User: What surface does this nanobody cover on its target, a putative Se/S carrier protein-like domain-containing protein from Actinomycetota?

Target: MREPTVPYVVYGFGSTHDALVGERTLLEADVTTVTIPTPKGIGGLCGISLRVPWLEGADADVALLRAGCRWTARIEMLDF

Starting binder: EVQLVESGGGLVQAGGSLRLSCVASGIISIRATLAWYRQPPGNERDWVATIYLGSTKYADSVKGRFTVSRDNAKNTLYLQMNSLEPEDTATYYCWDERQQIWGQGTLVTVSS

Backbone model:
């Protein structure tokens, strides 16, 4: 089965607390955010991650950095 | 509830052009990322193009031939398809990333 090739950015966090703060931060900044199970193959992360459309990634980066919300992993899913 | 309705599909000869429209029945955020996907007969749904504000991104297979655009006043997403090839034959769907909703699709058939 072929996975969707939609371009996204996924942010992973070291704790559930940080992921939830990140989620609130992105929503308050009007960034499209979907909470997903953390993709396999990324160690040291809590079980939830935040998925953002690839084109919204720069806005997401700014919002998270301004809020002091540090991601542990940032993955671009550019699988076309 | 918002619904997306695609139109503009049809039968066209290779080398031809079509413009697809996707009209929303409700208000779509101007900051919503919108996209076009297509499902060739007997195959999975593939990404075609995405638009966010003024930024666009295209699948390699359509780059230079297809143009995505939007008219926020009309709640409409467009896909201009030029230099059509038989391999472009598919049902085309619009997708609202913000609301996570699909349109019902419009069929494009490109004959040689």
């Amino acid at each position: 089965m072929r996975e969707p090739t939609v371009p996204y950015v996924v942010y992973g966090f070291g704790s559930t607390h940080d992921a939830l703060v990140g989620e609130r931060t992105l929503l308050e900044a009007d960034v499209t955010t979907v909470t997903i199970p953390t993709p396999k193959g990324i160690g040291g992360l809590c079980g939830i991650s935040l998925r953002v459309p690839w084109l919204e990634g720069a806005d997401a980066d700014v919002a998270l950095l301004r809020a002091g919300c540090r991601w542990t992993a940032r993955i671009e899913m550019l699988d076309f | 509830e918002v619904q997306l309705v695609e139109s503009g599909g049809g039968l066209v000869q290779a080398g031809g052009s079509l413009r697809l429209s996707c009209v929303a029945s409700g208000i779509i955020s101007i900051r919503a990322t919108l996209a076009w996907y297509r499902q060739p007969p007997g195959n999975e749904r593939d990404w075609v193009a995405t638009i966010y504000l003024g930024s666009t991104k295209y699948a390699d297979s359509v780059k230079g031939r297809f143009t995505v655009s939007r008219d926020n006043a009309k709640n409409t997403l467009y896909l201009q398809m030029n230099s059509l090839e038989p391999e472009d034959t598919a049902t085309y769907y619009c997708w609202d990333e913000r609301q996570q909703i699909w349109g019902q699709g419009t069929l494009v058939t490109v004959s040689s």

Reply: It covers a hydrophobic patch at target Pro53, Trp54 and Leu55, the acidic Asp30, Glu56 and Asp59, and part of the N-terminal stretch. All structures and outcomes here are computed predictions, untested by experiment.

User: Binder Glu97, in CDR3, hydrogen-bonds to target Tyr8 and rests against it and Pro53. Does E97I disrupt association?

Reply: Yes, predicted association is severely disrupted. No reliable pose emerges, though losing the hydrogen-bonding carboxylate may contribute.

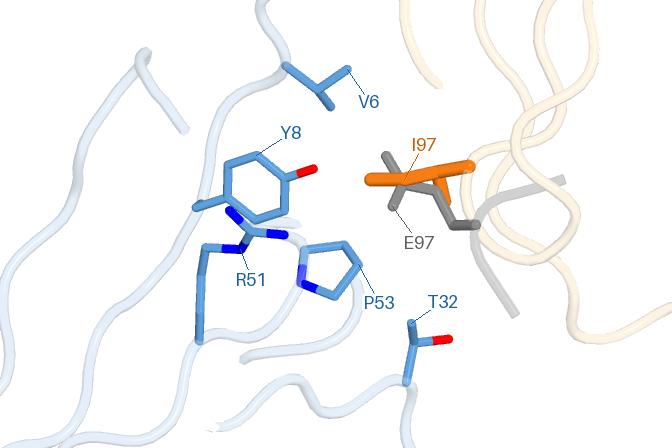
E97I near target Tyr8 and Pro53, with the old side chain gray, the new one orange and target residues blue. Dashes in these pictures mark polar contacts in a single prediction; some don't hold up in repeat predictions, and the text doesn't count them.

User: Binder Thr33, in CDR1, touches target Pro53 and hydrogen-bonds to Glu56. Would T33A make a stronger or weaker binder?

Reply: Weaker, by prediction. The binder's placement becomes uncertain, perhaps because alanine lacks the hydroxyl and offers less packing surface.

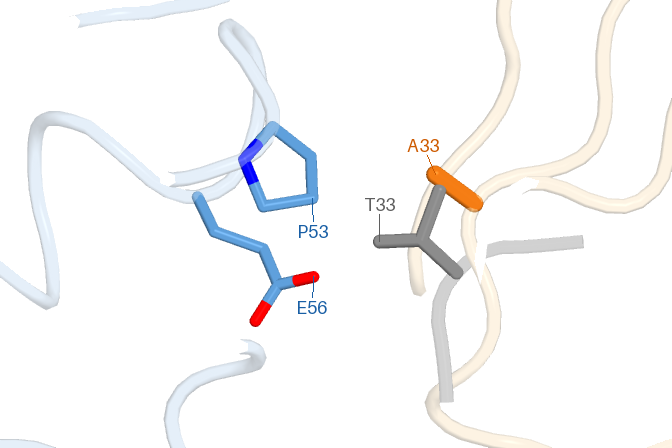
T33A beside target Pro53 and Glu56.

User: Binder Tyr52, in CDR2, lies against target Leu55 and Glu56 and hydrogen-bonds to Asp59. What does Y52L do to the strength of the complex?

Reply: It greatly weakens the modelled complex, leaving no trustworthy pose. Leucine cannot hydrogen-bond, which suggests that hydrophobic packing alone is insufficient here.

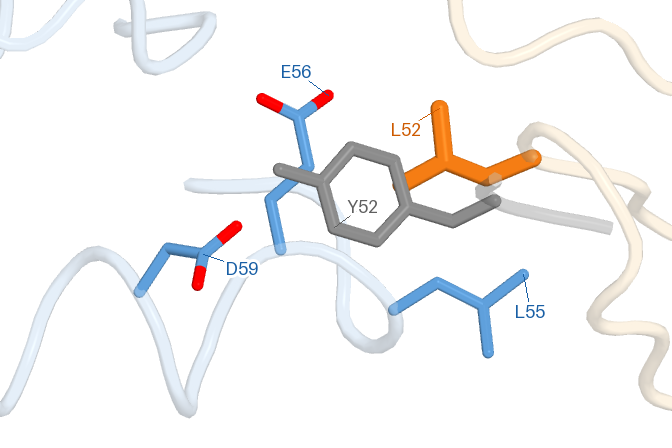
Y52L with target Leu55, Glu56 and Asp59.

User: Binder Arg31, in CDR1, forms salt bridges with target Asp30 and Asp59, also packing against Asp30 and bonding to its backbone. Does R31K tighten or loosen binding?

Reply: Seemingly neither in the prediction, so the baseline keeps arginine. Lysine only grazes target Ala29, Asp30 and Glu56, implying that arginine's contacts are dispensable.

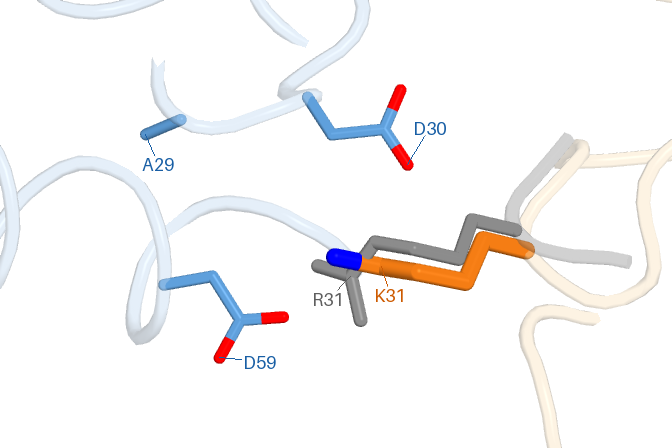
R31K near target Ala29, Asp30 and Asp59.

User: Returning to binder Tyr52 and its hydrogen bond to target Asp59, does Y52R bind less well than the baseline?

Reply: No, it is predicted to bind better and becomes the baseline. Arginine keeps the packing against target Leu55 and Glu56 and forms a salt bridge with Asp59, so positive charge probably suits this acidic helix.

Elsewhere, binder Lys57 gains contact with target Thr5 and Val6, and binder Asp60 hydrogen-bonds to that threonine. Binder Arg31 loses its bridge to target Asp59, along with its packing and backbone bond at Asp30.

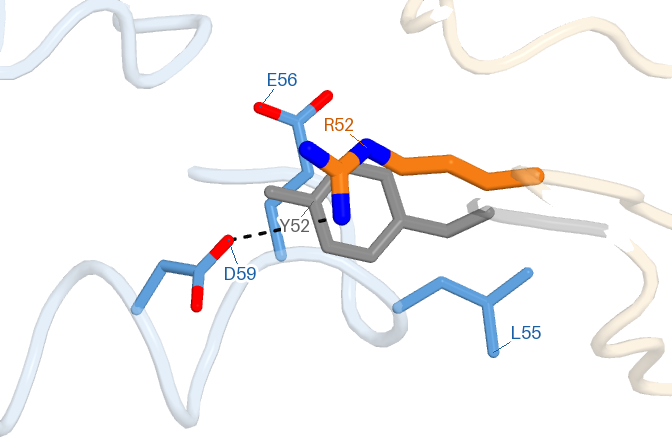
Y52R with target Leu55, Glu56 and Asp59.

User: Claim: T33Y, replacing the binder threonine against target Pro53 and Glu56, improves on the baseline. Agree or disagree?

Reply: Disagree; predicted binding is far worse. No dependable pose appears, and the ring may simply be too large for this spot.

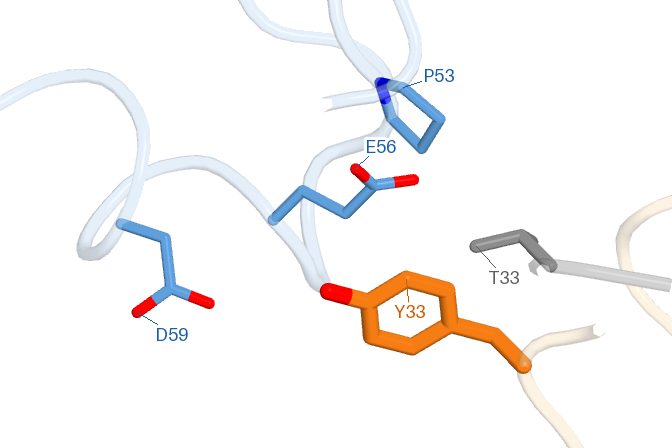
T33Y near target Pro53, Glu56 and Asp59.

User: T33V keeps that threonine's shape without its hydrogen bond to target Glu56. Does it disrupt association?

Reply: Yes, modelled association suffers. The binder adopts another pose, with the valine against target Val34. Since alanine also falls short, threonine's hydroxyl probably matters alongside its compact size.

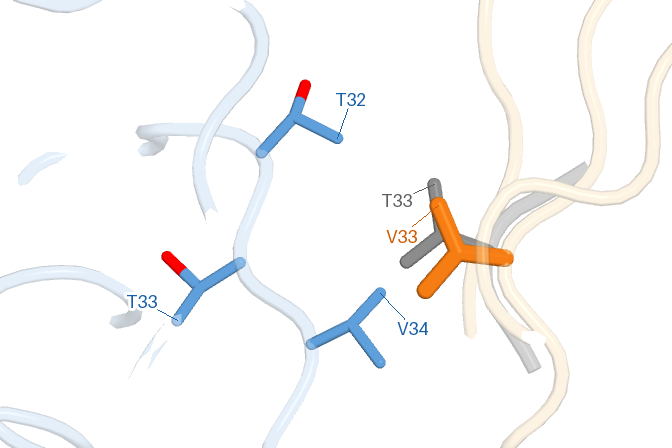
T33V near target Thr32, Thr33 and Val34, with the old binder laid onto the new pose.

User: Binder Ile51, in CDR2, only brushes target Leu55. Would you call I51D stronger or weaker?

Reply: Weaker, as computed. The pose differs, and aspartate finds no consistent partner on the target. The contacts do not explain this, although a charge might unsettle the binder's own packing.

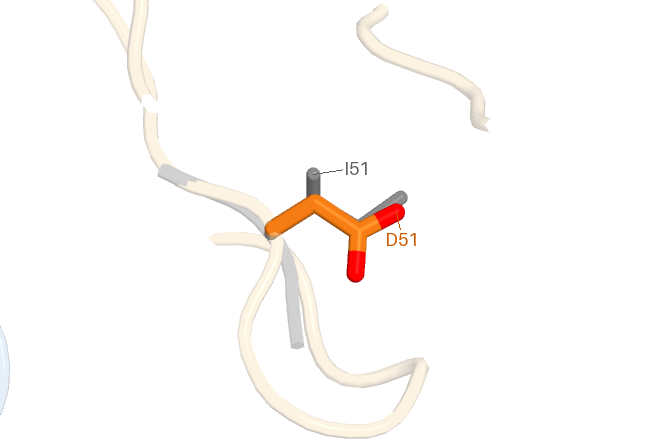
I51D, with the old binder laid onto the new pose and no target residue close enough to draw.

User: Binder Lys57, in CDR2, touches target Thr5, Val6 and Trp54. What does K57V do to the complex?

Reply: It strengthens the predicted complex, and the change joins Y52R in the baseline. Valine settles against target Leu55, where a compact hydrophobic group plausibly fits better than a long, charged one.

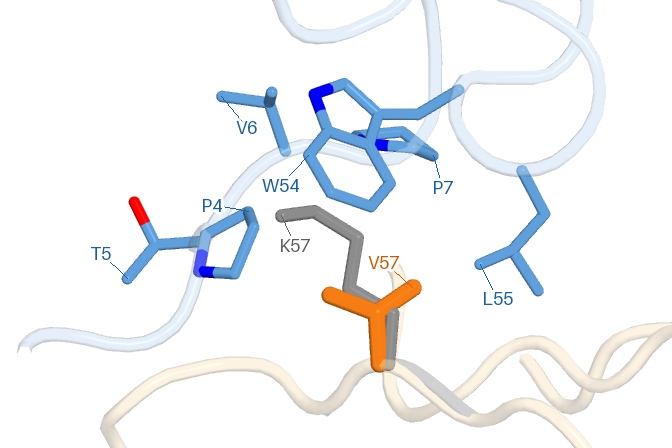
K57V among target Thr5, Val6, Trp54 and Leu55.

User: Binder Thr50, in CDR2, also rests on target Leu55. With T50F, is binding tightened or loosened?

Reply: Greatly loosened, by the look of the prediction. Phenylalanine meets target Pro7 instead, while binder Arg31 regains its bridge to target Asp59. The ring may be too bulky to sit beside Leu55.

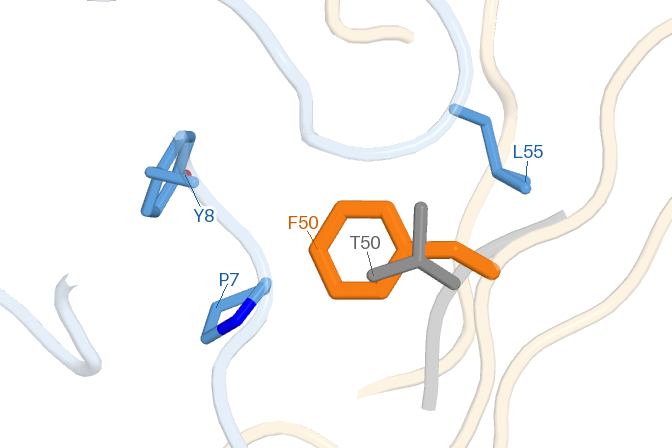
T50F near target Pro7, Tyr8 and Leu55.

User: Binder Arg52 bridges to target Asp59, and binder Ser55, in CDR2, skims target Leu55. Does R52Y with S55A bind less well than the baseline?

Reply: No, it is expected to bind about as well, and the baseline stands. Tyrosine keeps the packing and hydrogen-bonds to target Asp59, while alanine stays peripheral. Tyrosine seems workable in this setting, but the step does not separate the changes.

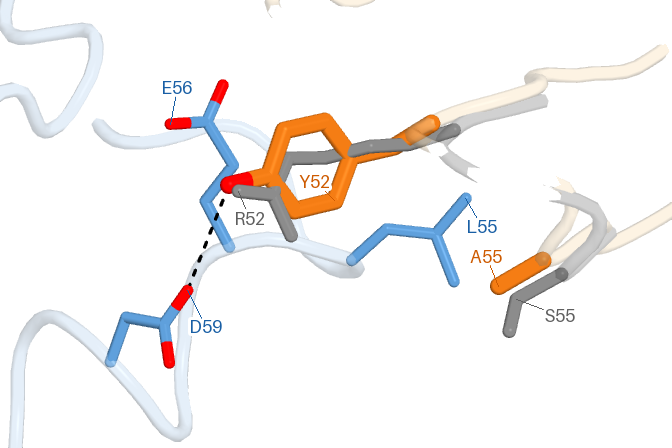
R52Y and S55A with target Leu55, Glu56 and Asp59.

User: Claim: T50V, replacing the binder threonine on target Leu55, beats the baseline. Agree or disagree?

Reply: Disagree; computed binding is worse. Valine touches target Val6 and Leu55 in a shifted pose. Binder Arg31 gains a bridge to target Asp59, and binder Tyr37 gains packing and a backbone bond at target Pro4. However, binder Trp47 leaves target Thr5 and Val6, and binder Glu97 loses its bond to target Tyr8. Those losses may outweigh the gains.

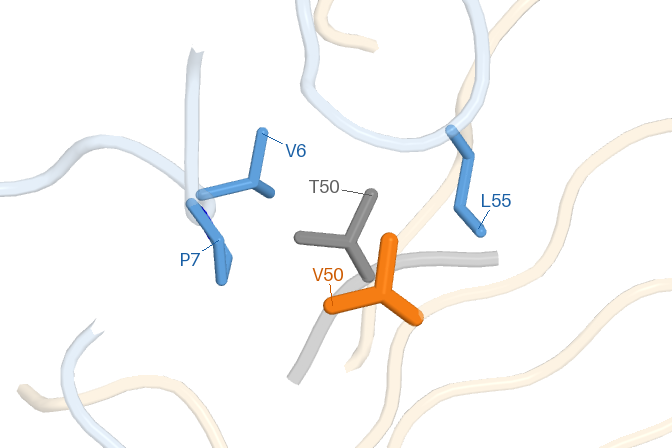
T50V near target Val6, Pro7 and Leu55.

User: Binder Arg98, in CDR3, holds target Asp30 through a salt bridge and a backbone hydrogen bond. Does R98D disrupt association?

Reply: Yes, severely, according to the prediction. The binder has no convincing placement, and repulsion between the new aspartate and target Asp30 is a likely cause.

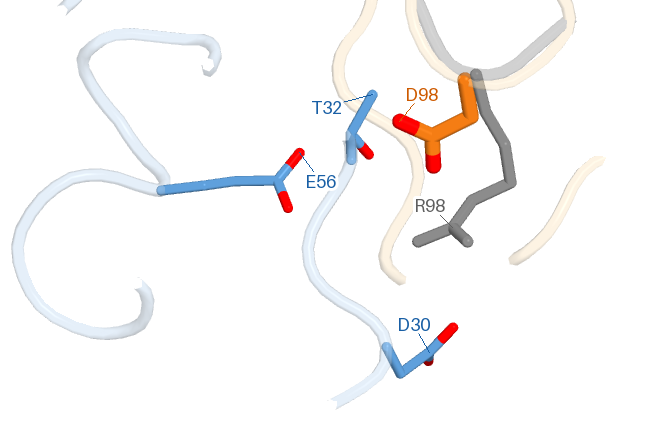
R98D near target Asp30, Thr32 and Glu56, with the variant laid onto the earlier design's pose.

User: R52Y with R98Y replaces the binder arginines paired with target Asp59 and Asp30. Stronger or weaker?

Reply: Weaker, in the model. Binder Tyr52 keeps the packing and hydrogen-bonds to target Asp59, but binder Tyr98 hardly reaches target Asp30 and Thr32. Losing the grip on Asp30 is a plausible cause, though neither change is isolated.

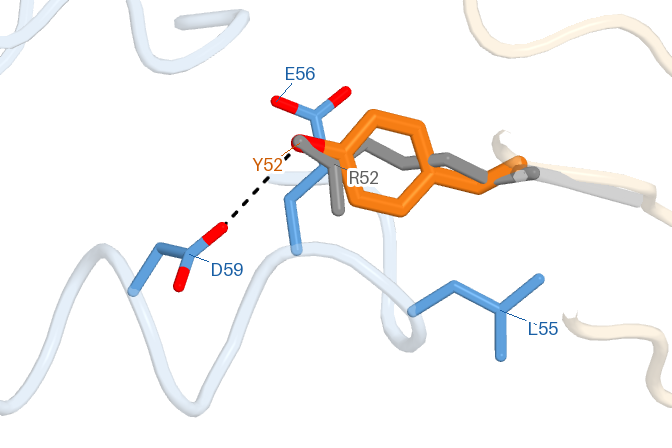
R52Y with target Leu55, Glu56 and Asp59.

User: What does T50M with R98Y do to the complex, given that the old residues contact target Leu55 and Asp30, respectively?

Reply: It sharply weakens predicted binding. Methionine spans target Pro7, Pro53 and Leu55, while tyrosine again only grazes Asp30 and Thr32. Crowding and the missing salt bridge could both contribute.

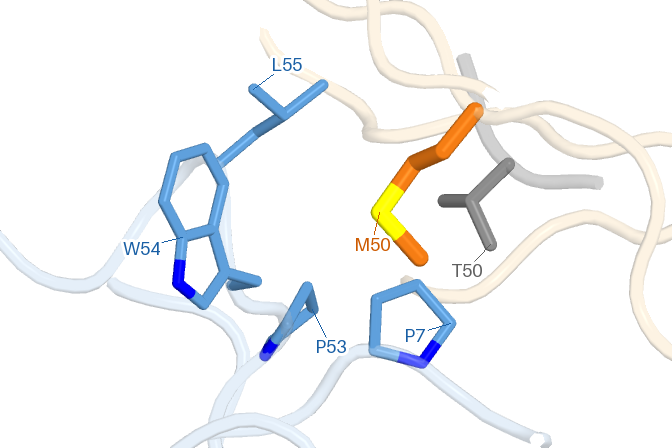
T50M among target Pro7, Pro53, Trp54 and Leu55.

User: Binder Thr50 sits on target Leu55, and binder Trp95, in CDR3, lightly touches target Tyr8. With T50V and W95R, is binding tightened or loosened?

Reply: Tightened, going by the prediction, and both changes are kept. Valine contacts target Val6 and Leu55, and arginine forms a salt bridge with target Glu3.

As the pose shifts, binder Arg31 bridges to target Asp59 and binder Tyr37 meets target Pro4 and Thr5. Binder Trp47 leaves target Thr5, and binder Glu97 leaves target Tyr8. Because T50V alone fares worse, W95R makes the difference in this pairing, probably through its salt bridge. Its effect without T50V is unknown.

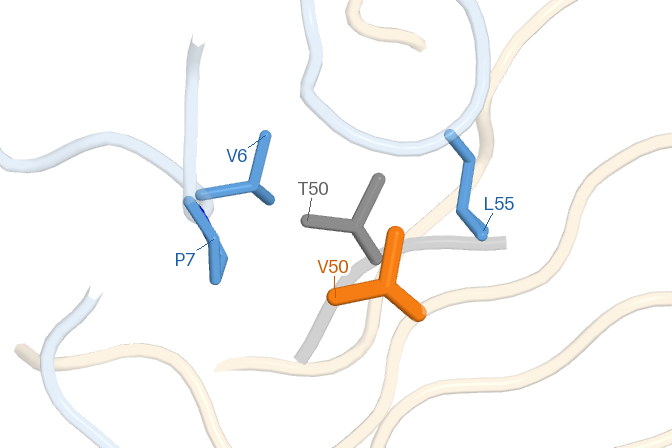
T50V, made together with W95R, near target Val6, Pro7 and Leu55.

User: Which design is best overall?

Reply: The one carrying T50V, Y52R, K57V and W95R. It is predicted to bind far better than the start, with moderate confidence in its interface.

Final binder: EVQLVESGGGLVQAGGSLRLSCVASGIISIRATLAWYRQPPGNERDWVAVIRLGSTVYADSVKGRFTVSRDNAKNTLYLQMNSLEPEDTATYYCRDERQQIWGQGTLVTVSS

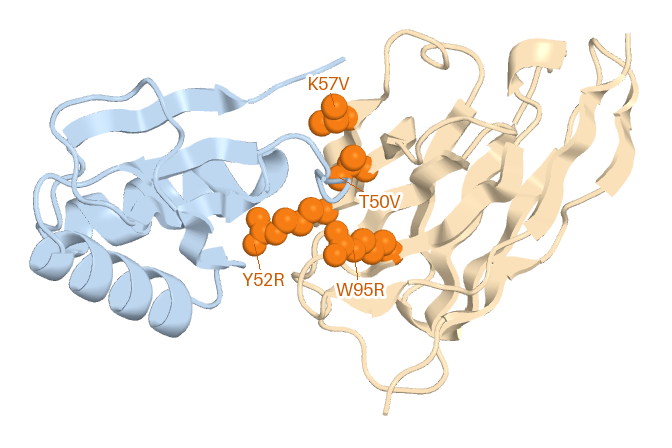
The whole final complex, with the target pale blue, the binder pale orange and side chains that differ from the start as orange spheres.

User: What does this target want from a binder?

Reply: The predictions favor positive charges around compact hydrophobic packing. Binder Arg52, Arg95 and Arg98 pair with target Asp59, Glu3 and Asp30, respectively, although hydrogen-bonding tyrosine can also serve at position 52. Binder position 31 accepts arginine or lysine.

Against target Leu55, they favor valine at binder position 57 and a small residue at 50, with valine preferred there only alongside Arg95. Binder Thr33 supplies a small hydroxyl-bearing partner for target Glu56. The binder's framework Tyr37 and Trp47 cover the target's N-terminal loop, though no step varies them.

The predictions disfavor bulk at binder positions 33 and 50, loss of the hydroxyl at 33, leucine at 52, aspartate at 51 or 98 and, at least in the starting design, isoleucine at 97.